# Shaping a minibinder against elongation factor P

The starting design is a 64-residue minibinder with three helices, set against elongation factor P from Sphingomonadales, whose sequence here may cover just one domain. Every structure and binding effect below comes from a model, with nothing tested at the bench.

Target: MSRSALLASAALGMAATQSFPARAEMLDTMPKGQYQCALPGDAAGEAWHPVEGMNFKIINASSYKAPGGARGTYLLTGKAFVFTNGPFSNMRFERTGDNLLRKIEPDGKPGRILCARSAR

Starting design: MEEEVRRQAESLIKKFGEETVIYFLEEIIEQTEKEVPKNDPEAAERLRLYVELLKEYQERRKAA

Predicted starting complex, target first:
């Protein structure tokens, strides 16, 4: 295996990984309002388990309030939601509906916690 | 029992909206099928009711 073959393979690999870039991700905003987080249950127990301390209020295009009133910022790019500042900094979610976020766990895998905007 | 389960689901719809509750029911059904032993008759009845409600709410959204 020659060094020249590595260079050719690297060029092809770069082209293959870059030749079909994903659609440009759009900056977006979550609807303003109170979000309540819970863990779905099952039919053997309670259907809804609130996750105390994870609730938040989206207050504008880039900001939120945590319980206790401390503020921070968020970024929504396509479906990828991340708190970028404040008490929830670096927590990640996937937007799964207009009013719905699904927690992404630190290992990058989707979690079971859902945060939903109250209709009131 | 069916009346109580329906009443609770409608209360959640009022608070969070139908789309959210449909999503929640899908997660509850999936979790029940994965984790709950088949030998629990009360859980089996609740699962059946959740599946019925999910279908009803999905049909209702399609009709609207």
């Amino acid at each position: 295996m020659s060094r020249s073959a590595l260079l050719a393979s690297a060029a092809l690999g770069m082209a293959a990984t870059q030749s079909f870039p994903a659609r440009a991700e759009m900056l977006d905003t979550m609807p303003k309002g109170q979000y309540q987080c819970a863990l779905p249950g099952d039919a053997a127990g309670e259907a809804w388990h609130p996750v105390e301390g994870m609730n938040f209020k989206i207050i504008n295009a880039s900001s939120y309030k945590a319980p206790g009133g401390a503020r921070g910022t968020y970024l929504l790019t396509g479906k990828a939601f991340v708190f970028t500042n404040g008490p929830f900094s670096n927590m990640r979610f996937e937007r799964t509906g207009d009013n719905l976020l699904r927690k992404i766990e630190p290992d990058g895998k989707p979690g079971r916690i859902l945060c939903a905007r109250s209709a009131r | 029992m069916e009346e109580e389960v329906r009443r609770q689901a409608e209360s959640l719809i009022k608070k969070f909206g139908e789309e959210t509750v449909i999503y929640f029911l899908e997660e509850i059904i999936e979790q029940t099928e994965k984790e709950v032993p088949k030998n629990d008759p009360e859980a089996a009845e609740r699962l059946r009711l959740y599946v019925e409600l999910l279908k009803e709410y999905q049909e209702r959204r399609k009709a609207a």

Binder helices 1 and 2 rest on the target's strands, around P40, W48 and L114. The end of helix 2, the following loop and helix 3 meet the target's G41–A47 loop. Each step makes substitutions in the best design so far, called the reference, and is compared with it.

## The core of helix 2

Q: Step 1 combines F24L, I28V and T32A in helix 2 with Y50F in helix 3. Does this damage predicted binding?

A: It does, severely. The model cannot place this binder reliably. Previously F24 lay against target P40, W48 and L114, while the other three met the target's loop. No substitution can be singled out, and the starting design remains the reference.

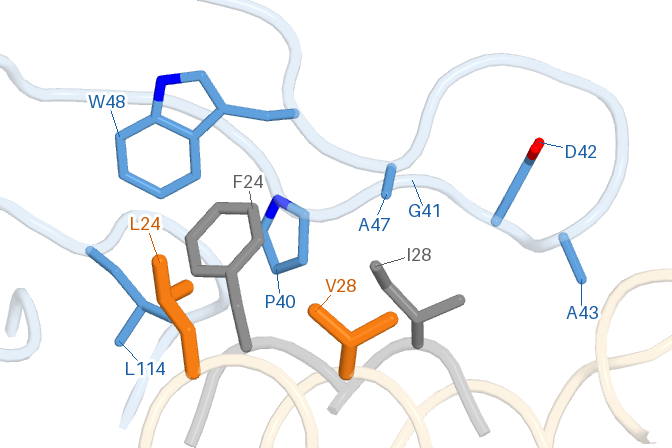
F24L and I28V near target P40, W48 and the G41–A47 loop, with old side chains gray, new ones orange and target residues blue. The close-ups each come from a single predicted structure, whose polar contacts are dashed; the text counts only contacts that most of the models share.

Q: What is the predicted effect of step 2, F24L alone?

A: Positive. Leucine keeps target P40 and W48 but lets go of L114. The smaller hydrophobic side chain may fit more comfortably, suggesting that step 1 suffered from its other substitutions or their combination. F24L enters the reference.

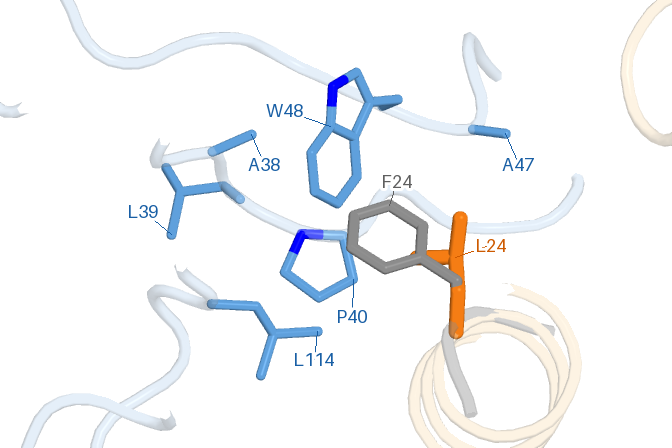
F24L beside target P40, W48 and L114.

## The two flanks of the interface

Q: Only a predicted gain earns a place. Does step 3, V36M in the binder's loop, qualify?

A: It doesn't; modelled binding falls. Valine touches target D42 and A44, whereas methionine finds no lasting contact, and binder A43 also loses target A44. A compact side chain seems to suit this spot better.

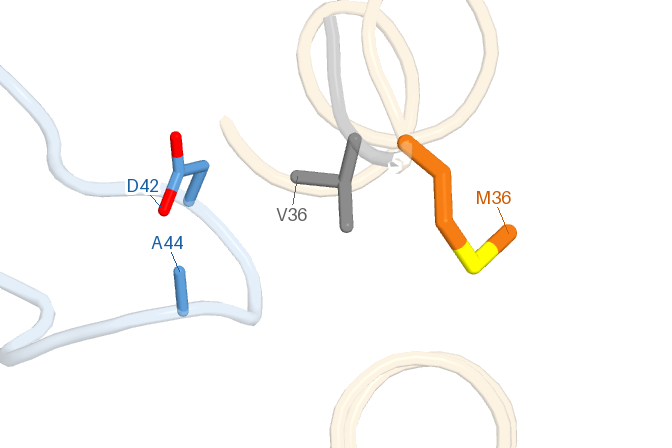
V36M beside target D42 and A44.

Q: Briefly, how does step 4, F16M in helix 1, change predicted binding?

A: It erodes it sharply. The ring spans target Q36, W48, A116 and S118; methionine retains only Q36 and A116. Binder E27 also loses its salt bridge to target R102, so the disturbance may extend along the interface. F16 stays.

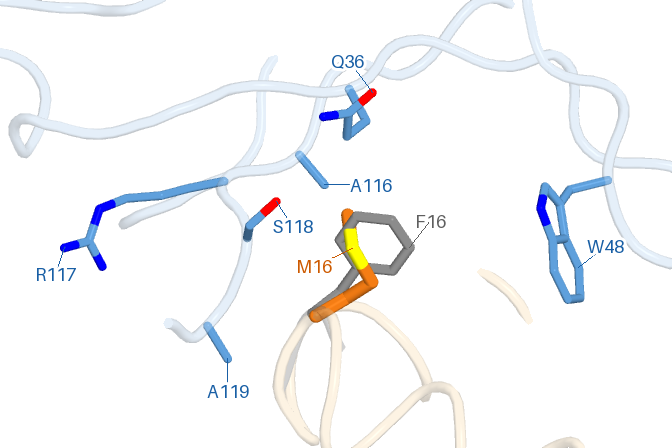
F16M among target Q36, W48, A116 and S118.

Q: Does step 5, A43F in binder helix 3, harm predicted binding?

A: It does; binding is expected to suffer. Phenylalanine touches target A43 and A44, just as alanine does. Binder Q8 gains a hydrogen bond to the backbone of target A47, but binder V36 loses target D42 and A44. The bulky ring may nudge the loops apart, and alanine stays.

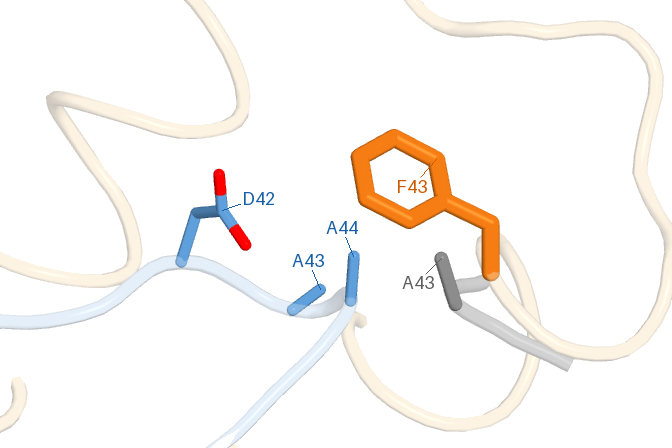
Binder A43F beside target D42, A43 and A44.

Q: What verdict describes the predicted effect of step 6, which combines L12A, E27D, V36A and A43N?

A: Negative, and strongly so. No trustworthy bound arrangement emerges. In the reference, L12 meets target W48, E27 meets P40 and R102, and the other two meet the target's loop. Shortening several contacting side chains may remove too much support, though their separate roles are unresolved. None is kept.

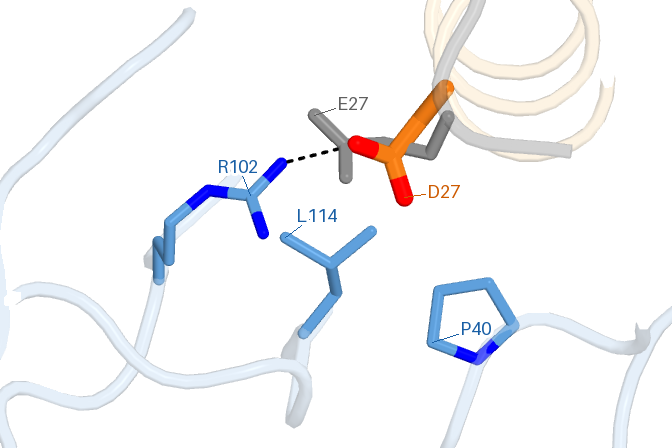
E27D near target P40, R102 and L114.

Q: Does step 7, F16V, earn a place by improving predicted binding?

A: It doesn't; modelled binding is about flat. Valine keeps only target A116. However, binder T20 now reaches target W48, and binder E19 meets target G97 and hydrogen-bonds to the D98 backbone. These gains may compensate in a way that F16M does not. F16 stays, although a ring is evidently not essential here.

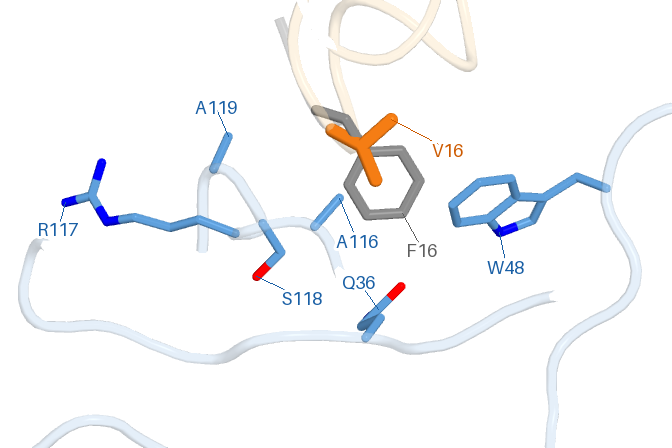
F16V among target Q36, W48 and A116.

## Along the target's G41–A47 loop

Q: What does step 8, I28K in helix 2, do to predicted binding?

A: It weakens it greatly. Isoleucine nestles against target G41, D42 and A47. Lysine instead hydrogen-bonds to the backbone of D42, A43 and G45 and touches A43 and A47. Despite these bonds and new contacts from binder E19, binder T32 loses target A43 and the E27 salt bridge breaks. Snug packing seems worth more than the added hydrogen bonds, and I28 stays.

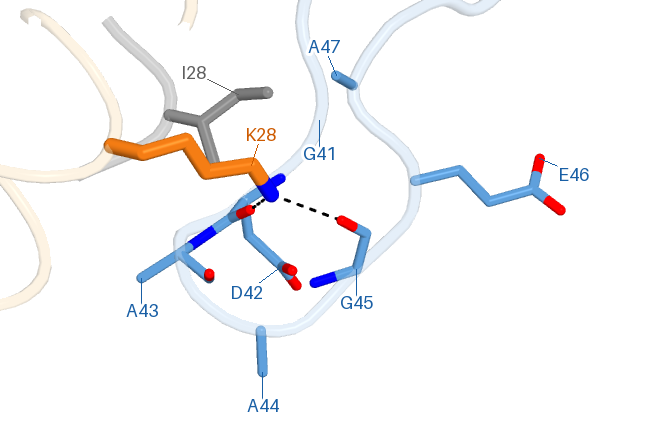
I28K against the target loop from G41 to A47.

Q: Is predicted binding damaged by step 9, R46M in helix 3?

A: It is, heavily. Arginine rests against target A43 and hydrogen-bonds to its backbone. Methionine's side chain cannot donate that bond and only grazes target A43 and A44. Binder V36 and A43 lose contacts too, although binder Q8 gains target A47. R46 probably anchors this flank, and it stays.

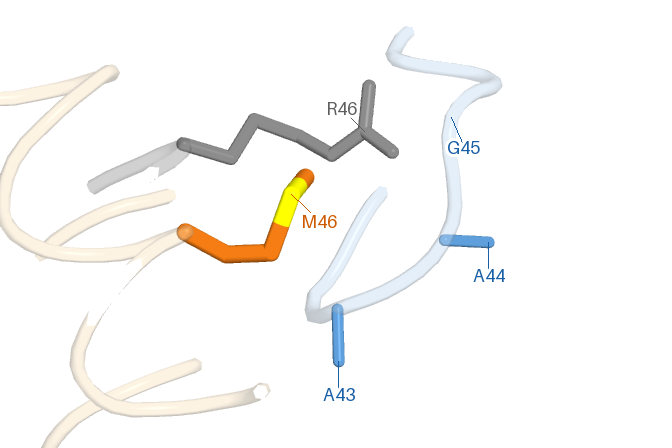
R46M beside target A43, A44 and G45.

Q: What is the predicted effect of step 10, I28M?

A: Negative, by a wide margin. Methionine keeps target G41 and A47 but loses D42, and binder E19's new contacts with target G97 and D98 do not rescue it. Since both long, flexible replacements fare badly, isoleucine's branched shape may matter more than hydrophobicity alone. The reference is unchanged.

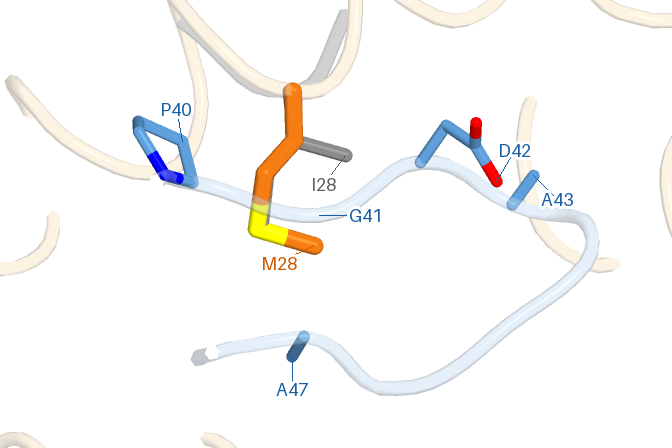
I28M near target G41, D42 and A47.

## Helices 1 and 2 across the strands

Q: If a predicted gain is the price of entry, does step 11, K15E in helix 1, get in?

A: It does; modelled binding rises. Glutamate preserves the backbone-to-backbone hydrogen bond with target A119 and adds a hydrogen bond to S118. That bond plausibly helps, as might a negative charge near target R117 and R120. K15E joins F24L in the reference.

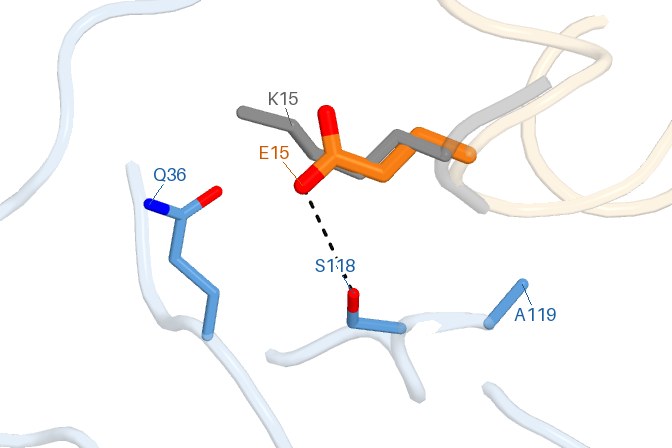
K15E near target Q36, S118 and A119.

Q: How, briefly, does step 12, E26Q in helix 2, change predicted binding?

A: It leaves it about as is. Neither side chain holds a contact with the target, which probably explains why removing the charge matters little. E26 stays.

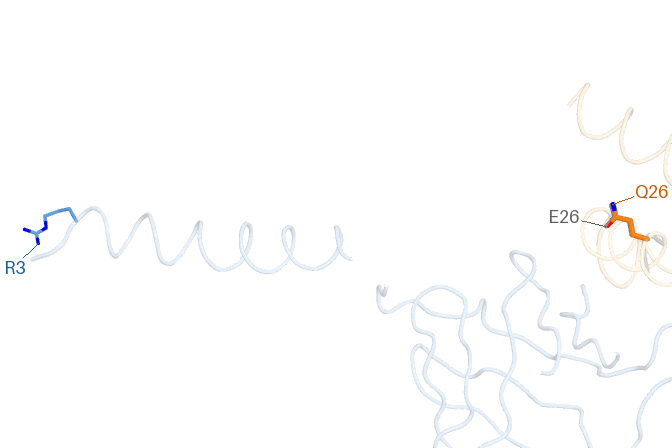
E26Q with target R3.

Q: Does step 13, combining F16W, Y23S, E30I and Q31R, hurt predicted binding?

A: It does, badly. Tryptophan gains target R117 but loses W48, as does binder L12. Y23 covers target T96, L100 and L114 and hydrogen-bonds to R102, while serine merely brushes L100. Q31R trades a hydrogen bond with target R112 for like charges side by side. Position 30 stays out of contact. Several of these changes could contribute, and none is kept.

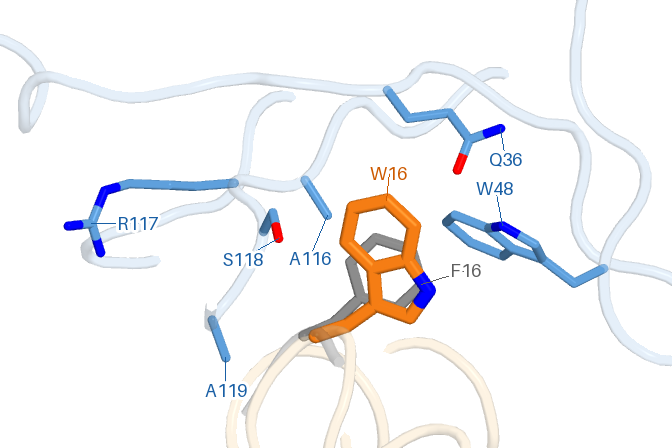
F16W among target Q36, W48, A116, R117 and S118.

Q: How does step 14, E27R, affect predicted binding?

A: Neutral. Arginine still rests on target P40, but the salt bridge to R102 becomes a meeting of positive charges. The contacts do not explain why this costs so little; perhaps packing matters more here than charge. E27 stays.

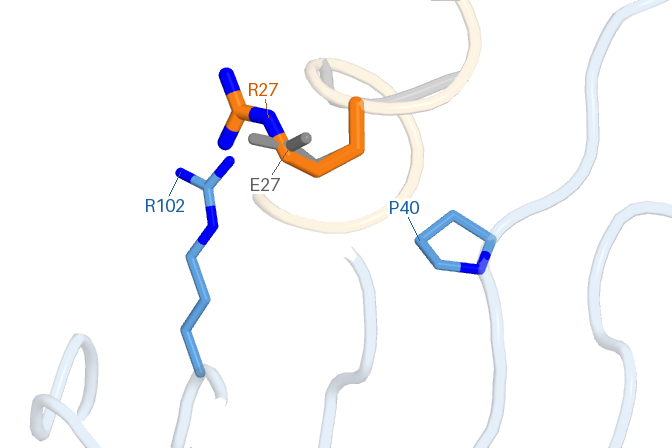
E27R beside target P40 and R102.

Q: Does step 15, combining E15M, E30D, A43R and L47E, qualify as a predicted improvement?

A: It doesn't; modelled binding drops steeply. Methionine keeps the backbone bond to target A119 but loses the S118 bond. Arginine at binder position 43 keeps target A43 but loses A44. Position 30 remains out of contact, and position 47 still only skims target A43. The losses echo steps 11 and 5, but blame cannot be divided. The reference stands.

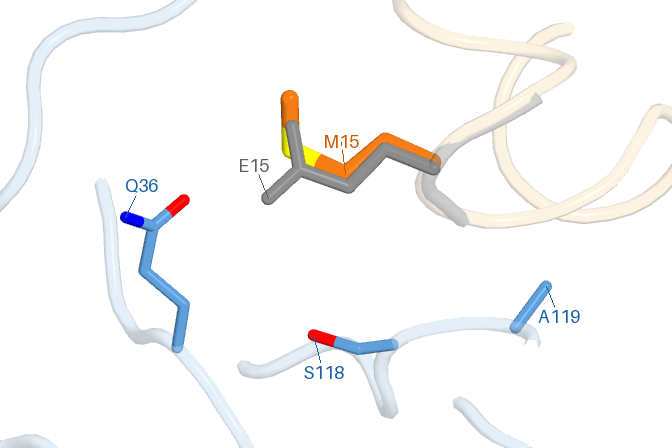
E15M near target Q36, S118 and A119.

Q: In short, how does step 16, combining L12F, E27M, T32S and K62R, change predicted binding?

A: It boosts it. Phenylalanine keeps leucine's contact with target W48. Methionine gives up the salt bridge but lies against target P40, R102, R112 and L114, and binder Y23 gains packing with R102. Serine retains the backbone hydrogen bond to target A43 while shedding threonine's packing; position 62 stays clear of the target. Broader nonpolar contact may explain the gain, but no substitution is isolated. All four are kept.

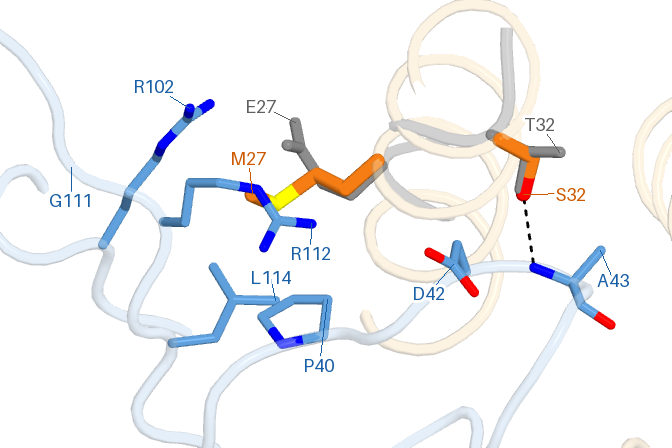
E27M and T32S near target P40, A43, R102, R112 and L114.

## What the target asks of a binder

The best design carries L12F, K15E, F24L, E27M, T32S and K62R. It is predicted to bind far better than the starting design, with a confidently modelled interface.

Final design: MEEEVRRQAESFIKEFGEETVIYLLEMIIEQSEKEVPKNDPEAAERLRLYVELLKEYQERRRAA

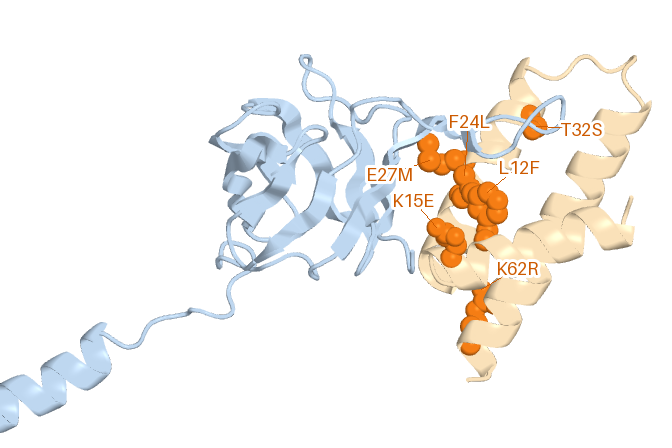
The final complex, with the target pale blue, the binder pale orange and side chains that differ from the start as orange spheres.

On the strands, the predictions favor hydrophobic cover. Binder F12, F16 and L24 gather around target W48, while Y23 and M27 spread over L114 and R102. Leucine outperforms phenylalanine at position 24. Position 16 tolerates valine but not methionine, and position 27 needs no salt bridge.

Along the target's loop, the predictions favor branched I28, compact V36 and small A43 on the binder, with R46 and a hydroxyl at position 32 hydrogen-bonding to the backbone of target A43. At the edges, binder E15 bonds to target S118, and Q31 to R112.

The modelled results argue against long, flexible side chains at binder positions 28 and 36, a bulky ring at 43, and giving up the hydrogen bond from 46. They also caution against new polar contacts that come at the cost of existing packing.